User: A helical methionine sits in the middle of a binding site on an HPt domain-containing protein from Planctomycetota. How does this 91-residue minibinder meet it?

Target: MNAKSDMSKLSSEQRQRFASAIERVGDDEDILIVLAEMASEDAPVLMKKLEGEISNGFFDAAAQTAHALKGLLSTFETGEPVEGLQSLIDSARQGDEKETTQLFNSLKPELLNLVDLVSQLP

Starting binder: SKAEEVARSMQIIVRIMKEYAKTLPNAEKEVALLDRALEVLEEEAKSGDEDMTRLRNFLNSVKDPSLRWLKEFLLKALERFIAVVKRQAAQ

This is the structural model for those sequences.
């Protein structure tokens, strides 16, 4: 622990915030950093795509995009806001325009914050 | 070996994605792709091929549009880990 911590590329705050994610990658921070680079590139694109699909009423497509976004971020976070994407997926599959829009608007700032934290990883 | 290092990293990633896929309804195709990827990675770790040619060929052979997001994710991860290993070997 201490020797690994002294050689870590992550700050103490980052290791605390992403402790479960580090455990999921077998304590290999280099794997997490690679996945973070990928998420930082892809998540903003998926979020814009999802927003457009919801506003255009393409709810089956929105469910698929939300699915991809949830999978992409699930390495870093299994709770909120990532878990809330499941409610969004379910609402979109039912074609519920009002609920889907409300869920996305509620989740968007939290998802953007998570993506920002992930993008700060080295 | 460097090939074993790349394969181990990719095995971890594939297993994470498999655990995620198991939480999804009707994700048999995703699980099957990931299981096959693990089989290919096991063989490739033994071969010493740092470029993971068999895994790359398998992923590129996947044509189902519903699996595009997953194969592209895995291909991107693969290229990055290969680049890391090769950069370390050049030092």
């Amino acid at each position: 622990m201490n020797a690994k911590s002294d050689m870590s590329k992550l700050s103490s705050e980052q290791r605390q915030r992403f402790a479960s994610a580090i455990e999921r990658v077998g304590d290999d921070e280099d794997i997490l950093i690679v996945l973070a680079e990928m998420a930082s590139e892809d998540a903003p694109v998926l979020m814009k795509k999802l927003e457009g699909e919801i506003s255009n009423g393409f709810f089956d497509a929105a469910a698929q995009t939300a699915h991809a976004l949830k999978g992409l971020l699930s390495t870093f976070e299994t709770g909120e806001p990532v878990e809330g994407l499941q409610s969004l997926i379910d609402s979109a599959r039912q074609g519920d325009e009002k609920e889907t829009t409300q869920l996305f608007n509620s989740l968007k700032p939290e998802l953007l914050n998570l993506v920002d934290l992930v993008s700060q990883l080295p | 070996s460097k090939a074993e290092e790349v394969a181990r990293s990719m095995q971890i990633i594939v297993r994470i994605m498999k655990e995620y896929a198991k939480t999804l309804p009707n994700a048999e195709k995703e699980v099957a792709l990931l299981d096959r990827a693990l089989e290919v990675l096991e063989e490739e770790a033994k071969s010493g091929d740092e470029d993971m040619t068999r895994l790359r060929n398998f992923l590129n052979s996947v044509k189902d549009p519903s699996l595009r997001w997953l194969k592209e994710f895995l291909l991107k991860a693969l290229e990055r880990f290969i680049a890391v290993v090769k950069r370390q070997a050049a030092q």

Reply: That is the target's Met38, touched by Phe73, Lys76, Ala77 and Arg80 from binder helix 4. Binder helix 1 runs from the target's Ile31 to its Gly71. All structures and outcomes here are computed estimates, not measurements. Each variant is compared with the template, the best design so far.

User: What is the binding consequence of L24I/R80P?

Reply: Greatly reduced binding is predicted. In the binder's loop, Ile24 still touches the target's His67. Pro80 loses arginine's salt bridges to the target's Glu37 and Glu41 and its contact with Met38, though neither change can be blamed alone.

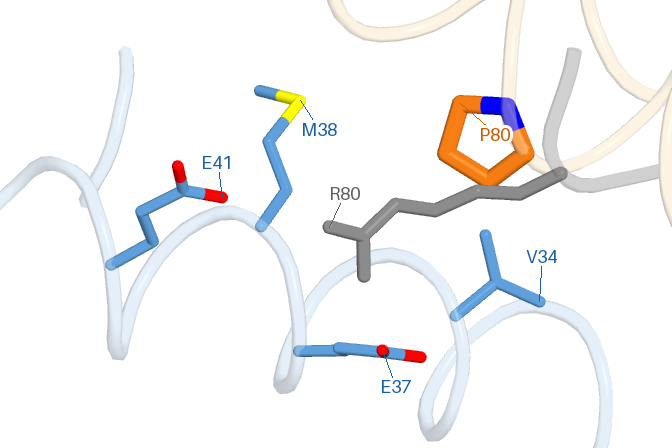
R80P beside target Val34, Glu37, Met38 and Glu41, with the old side chain gray, the new one orange and target residues blue. The close-ups each come from a single predicted structure, whose polar contacts are dashed; a bond that most other predictions lack is treated as absent in the text.

User: Does Y20R/F73V improve complementarity?

Reply: No, predicted binding worsens sharply. Binder Tyr20 hydrogen-bonds to the target backbone at His67 and Gly71, while binder Phe73 covers the target's Leu35, Met38 and Leu72. The variant cannot be placed reliably, so its contacts are unknown.

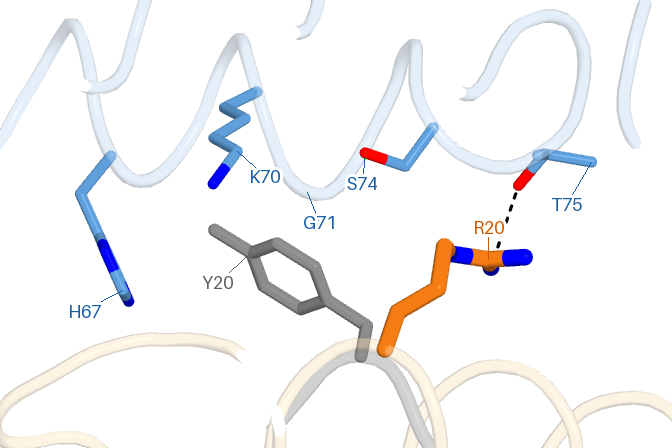
Y20R near target His67, Lys70, Gly71 and Ser74.

User: Which direction does binding move with A77S/F81Y?

Reply: Downward, in the prediction. Binder Ser77 only grazes the target's Met38, where alanine rests against it, and Tyr81 keeps the target's Val34 but loses Ile31. Added hydroxyls may suit this nonpolar patch poorly.

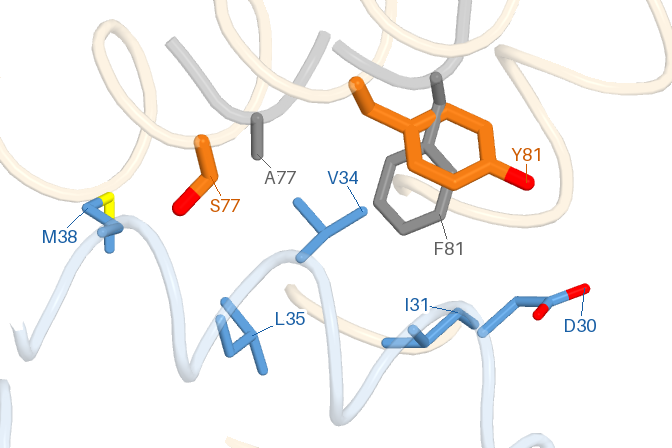
A77S/F81Y with target Ile31, Val34, Leu35 and Met38.

User: Predict the effect of I13E/K76L on complex formation.

Reply: It is predicted to be strongly disfavoured. No dependable arrangement emerges, but Glu13 would bring charge toward the target's nonpolar Ile31 and Leu35, and Leu76 cannot keep lysine's salt bridge to the target's Asp42.

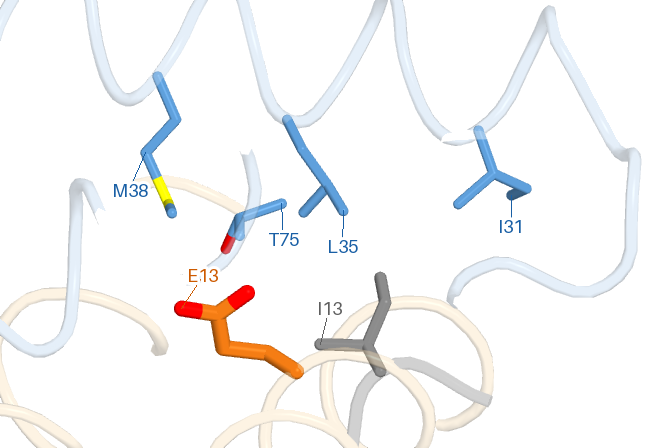
I13E near target Ile31, Leu35, Met38 and Thr75.

User: Can I order R80F/F81E without worrying about losing binding?

Reply: No, binding is expected to drop. Phe80 touches the target's Glu37 and Met38 but forms no salt bridges, and Glu81 loses the target's Ile31. A new bridge from binder Lys76 to target Glu41 apparently cannot compensate.

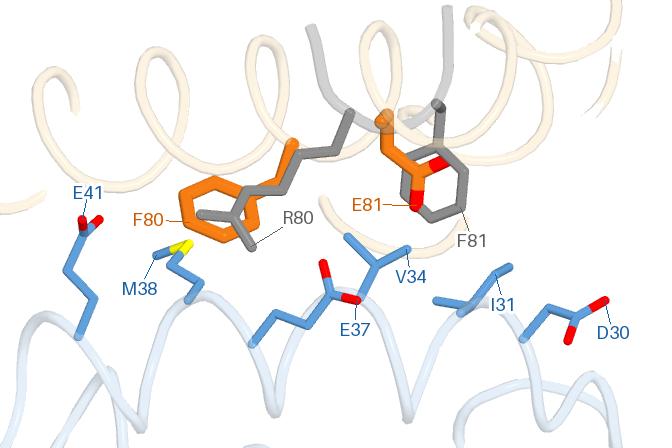
R80F/F81E with target Ile31, Val34, Glu37, Met38 and Glu41.

User: Does I13L/F81L weaken or strengthen binding?

Reply: It weakens predicted binding greatly. Leu13 keeps the target's Leu35 and Leu81 keeps its Val34, but both let go of its Ile31. Since both remain hydrophobic, shape and reach probably matter.

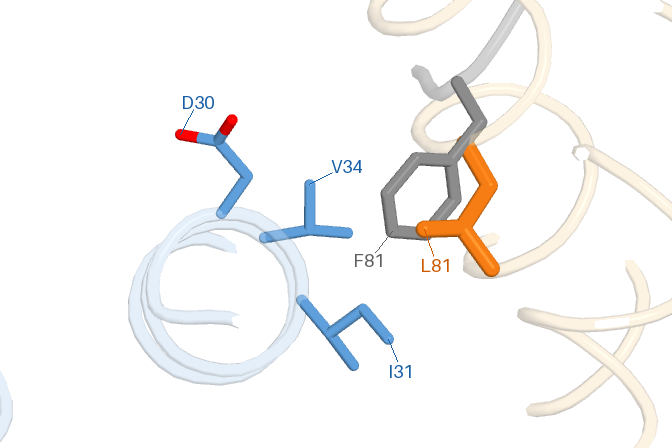
F81L beside target Asp30, Ile31 and Val34.

User: Summarise what K76Y/A77Y does to binding.

Reply: Modelled binding is much reduced. Tyr76 trades the salt bridge to the target's Asp42 for a hydrogen bond, and Tyr77 spreads from the target's Met38 to its Leu35 and Leu72. That bulk may displace neighbours: binder Phe73 loses target Met38, and binder Phe81 loses target Ile31.

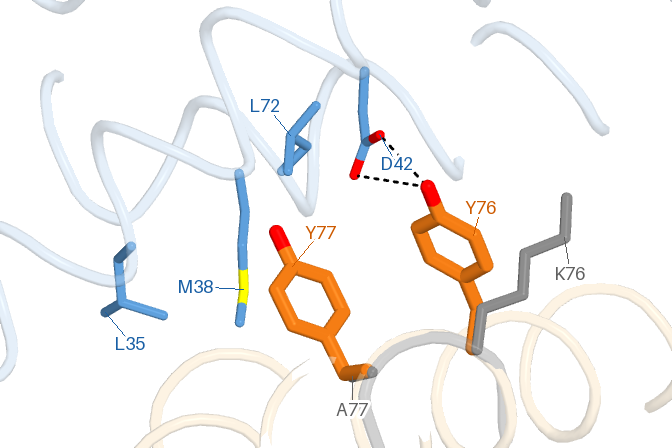
K76Y/A77Y with target Leu35, Met38, Asp42 and Leu72, the old binder overlaid on the new pose.

User: Does I13V/Y20E give a better fit?

Reply: Yes, predicted binding improves greatly, and this becomes the template. Val13 keeps the target's Leu35 but leaves its Ile31. Glu20 exchanges tyrosine's backbone hydrogen bonds for a salt bridge to the target's Lys70, and binder Glu30 gains a hydrogen bond to target His67. Charge pairing plausibly helps, although the two changes are not separated.

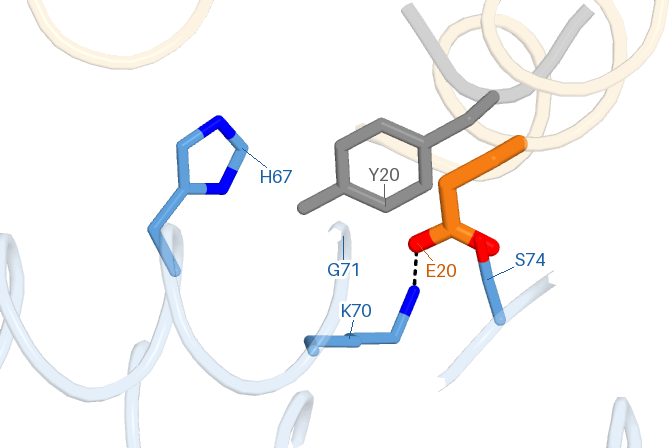
Y20E with target His67, Lys70, Gly71 and Ser74.

User: Which way does binding go with I12M/A77L?

Reply: It is predicted to go down. Met12 retains the target's Val25 and Ile31, and Leu77 retains its Met38, so those contacts explain little. Elsewhere, binder Glu30 loses target His67 and binder Arg80 loses target Val34, perhaps through altered packing.

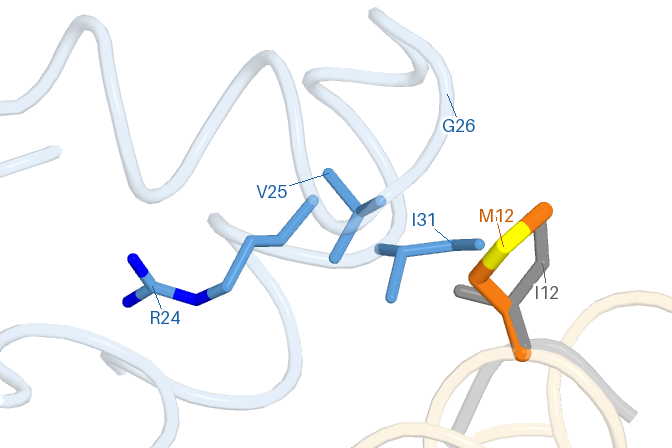
I12M near target Arg24, Val25, Gly26 and Ile31.

User: What happens to complex formation with R80P/F81M?

Reply: It is predicted to be roughly unaffected. Pro80 again forfeits both salt bridges, while Met81 preserves contact with the target's Ile31 and Val34. Binder Lys76 now pairs with target Glu41, and binder Gln88 hydrogen-bonds to target Asp30, possibly offsetting the loss. The template stays.

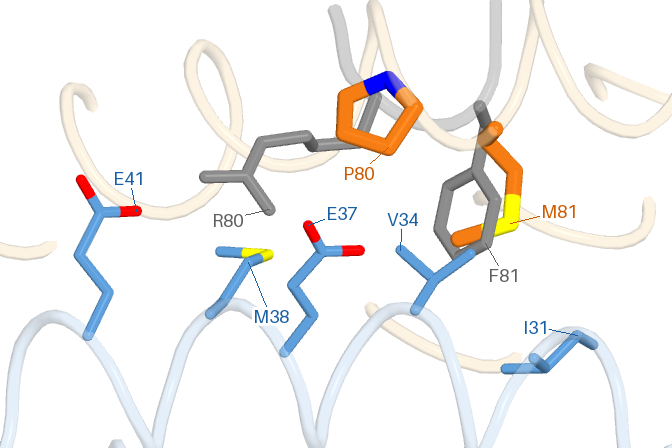
R80P/F81M with target Ile31, Val34, Glu37, Met38 and Glu41.

User: Could I order K76M/F81D and expect to keep binding?

Reply: No, a steep drop is predicted. Met76 touches the target's Asp42 without pairing charges, and Asp81 leaves the target's Ile31 and Val34 for Met38. The binder shifts, perhaps because a carboxylate fits that greasy surface badly.

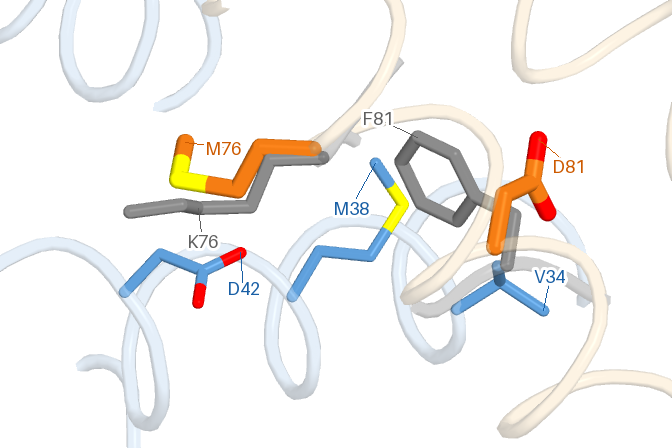
K76M/F81D with target Val34, Met38 and Asp42, the old binder overlaid on the new pose.

User: Is binding weaker or stronger with I12D/F73Y?

Reply: Far weaker, as computed. Asp12 loses the target's Val25, and nearby binder Arg8 loses its bridge to target Asp28. Tyr73 keeps the target's Met38 and Leu72. Both changes put polar groups against hydrophobic residues, so either could be costly.

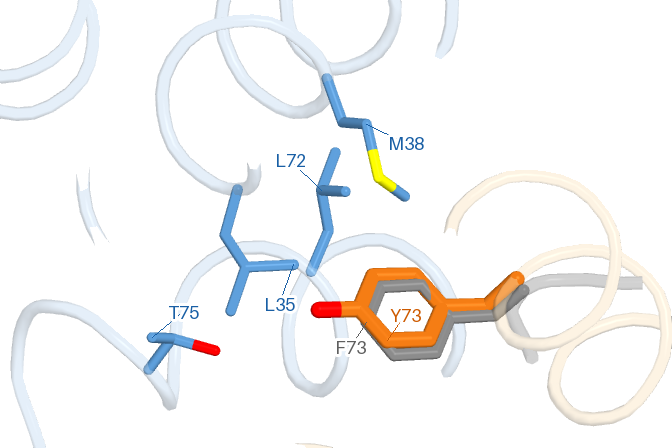
F73Y among target Leu35, Met38, Leu72 and Thr75.

User: What does M17T/E30Q mean for binding?

Reply: Reduced binding is predicted. The shorter Thr17 loses methionine's steady contact with the target's Gly71, and Gln30, on binder helix 2, only brushes the target's His67 where glutamate forms a hydrogen bond. Reaching a glycine surface may take a long side chain.

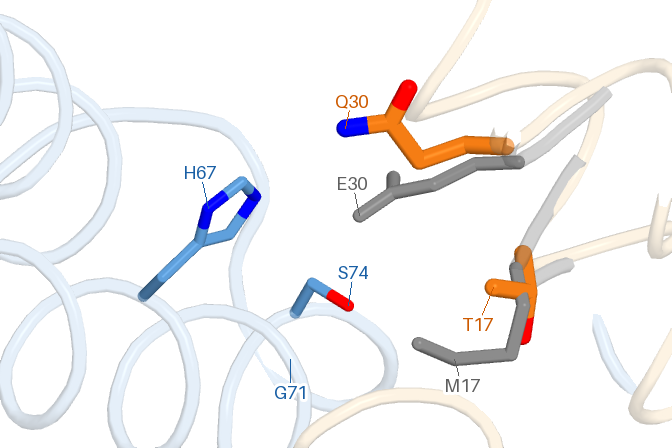
M17T/E30Q with target His67, Gly71 and Ser74.

User: Does S9R/E20D improve the interface?

Reply: No, predicted binding is about unchanged, and the template stays. Arg9 keeps serine's contact with the target's Ile31 and adds salt bridges to its Asp28 and Asp30. Asp20 pairs with the target's Arg24 instead of Lys70, and binder Glu30 loses target His67. Gains and losses may cancel.

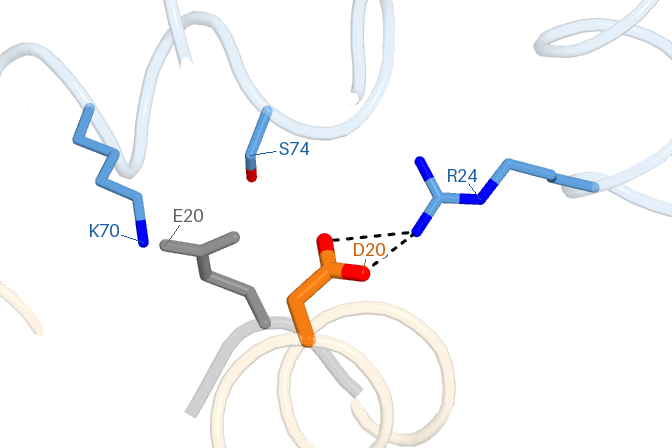
E20D with target Arg24, Lys70 and Ser74.

User: Where does S9D/R80E take binding?

Reply: Downward, by prediction. Both positions keep their packing, but Asp9 lies near the target's Asp28, and Glu80 faces the target's Glu37 with arginine's bridges gone. Repulsion between like charges is a likely cause.

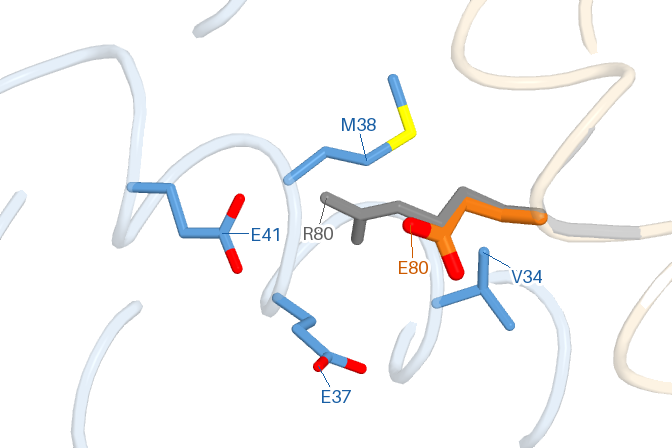
R80E beside target Val34, Glu37, Met38 and Glu41.

User: How should V13Q/W69T affect complex formation?

Reply: It is expected to be heavily disfavoured. Gln13 loses the target's Leu35. On binder helix 4, Trp69 lies across the target's His67, Ala68 and Gly71, whereas Thr69 scarcely reaches its Gln64. The binder repositions, plausibly because two nonpolar supports are gone.

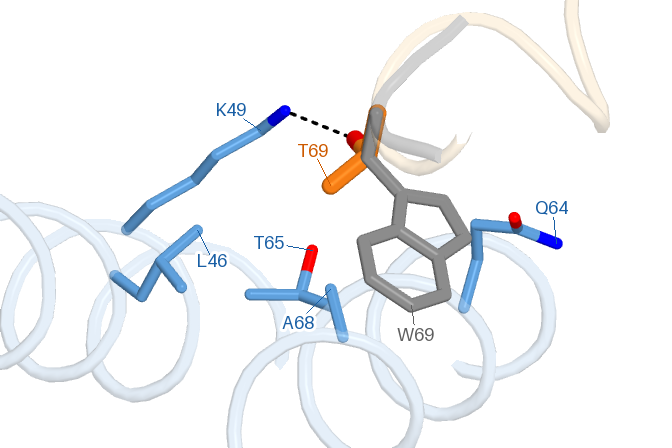
W69T near target Gln64, Thr65 and Ala68, the old binder overlaid on the new pose.

User: Is R8K/A77V safe to order as far as binding goes?

Reply: No, predicted binding falls. Lys8 keeps the positive charge but loses arginine's bridge to the target's Asp28. Val77 touches the target's Leu35 as well as Met38, which apparently does not compensate.

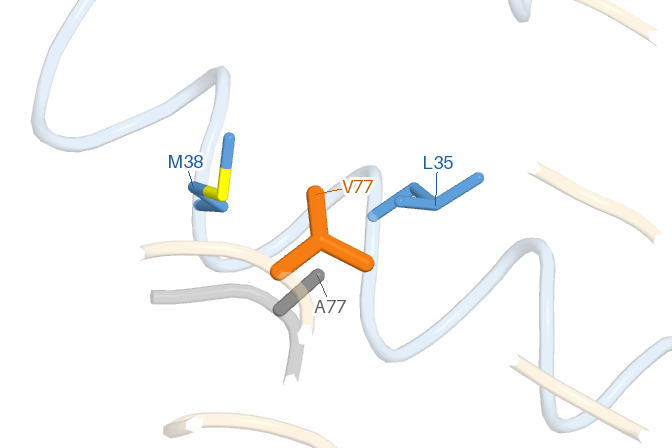
A77V against target Leu35 and Met38.

User: Does E20Q/L24S weaken or strengthen binding?

Reply: It strengthens predicted binding and becomes the template. Gln20 replaces the salt bridge to the target's Lys70 with a hydrogen bond and rests against its Gly71 and Ser74. Ser24 adds a hydrogen bond to the target's His67. Binder Thr23 also bonds to target Gln86, and binder Pro25 gains contact with target Gln64 and His67, suggesting that the loop settles closer.

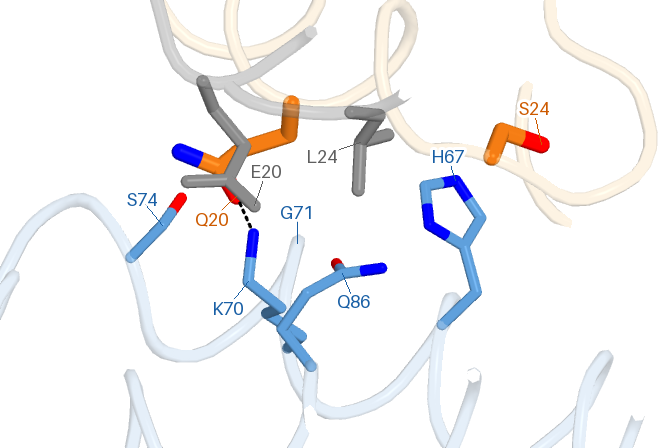
E20Q/L24S with target His67, Lys70, Gly71, Ser74 and Gln86.

User: Which design ranks best overall?

Reply: The one carrying I13V/Y20Q/L24S relative to the start. It is predicted to bind far better than the starting binder, with a confidently modelled interface.

Final binder: SKAEEVARSMQIVVRIMKEQAKTSPNAEKEVALLDRALEVLEEEAKSGDEDMTRLRNFLNSVKDPSLRWLKEFLLKALERFIAVVKRQAAQ

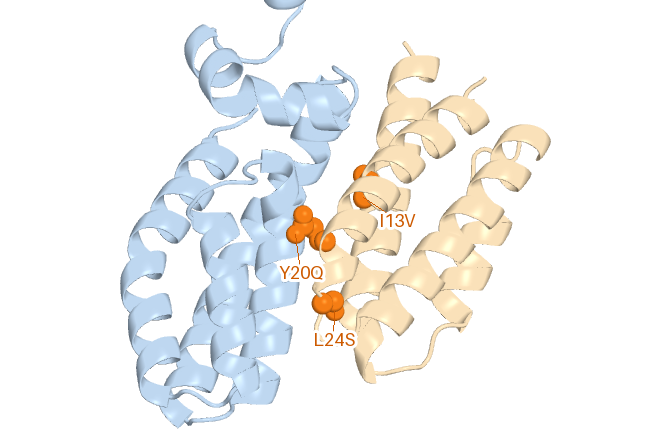
The whole final complex, target pale blue and binder pale orange, with side chains that differ from the start as orange spheres.

User: What does this target want from a binder?

Reply: The predictions favour a hydrophobic centre with polar edges, although paired changes leave individual roles inferred. On binder helix 1, nonpolar Ile12, Val13 and Met17 cover the target's Val25, Leu35 and Gly71. On helix 4, aromatic Trp69 meets the target's Ala68, while Phe73 and a small Ala77 meet its Met38. Position 81 does best reaching both Ile31 and Val34 of the target, as phenylalanine and methionine do.

Around that centre, binder Arg8, Lys76 and Arg80 pair with the target's acidic residues, though Arg80 is replaceable in one combination. Near the target's Lys70 and His67, the predictions favour hydrogen-bonding side chains: binder Gln20, Ser24 and Glu30. They argue against acids facing the target's Asp28 or Glu37, polar groups on its hydrophobic patch, and anything larger than alanine at binder position 77.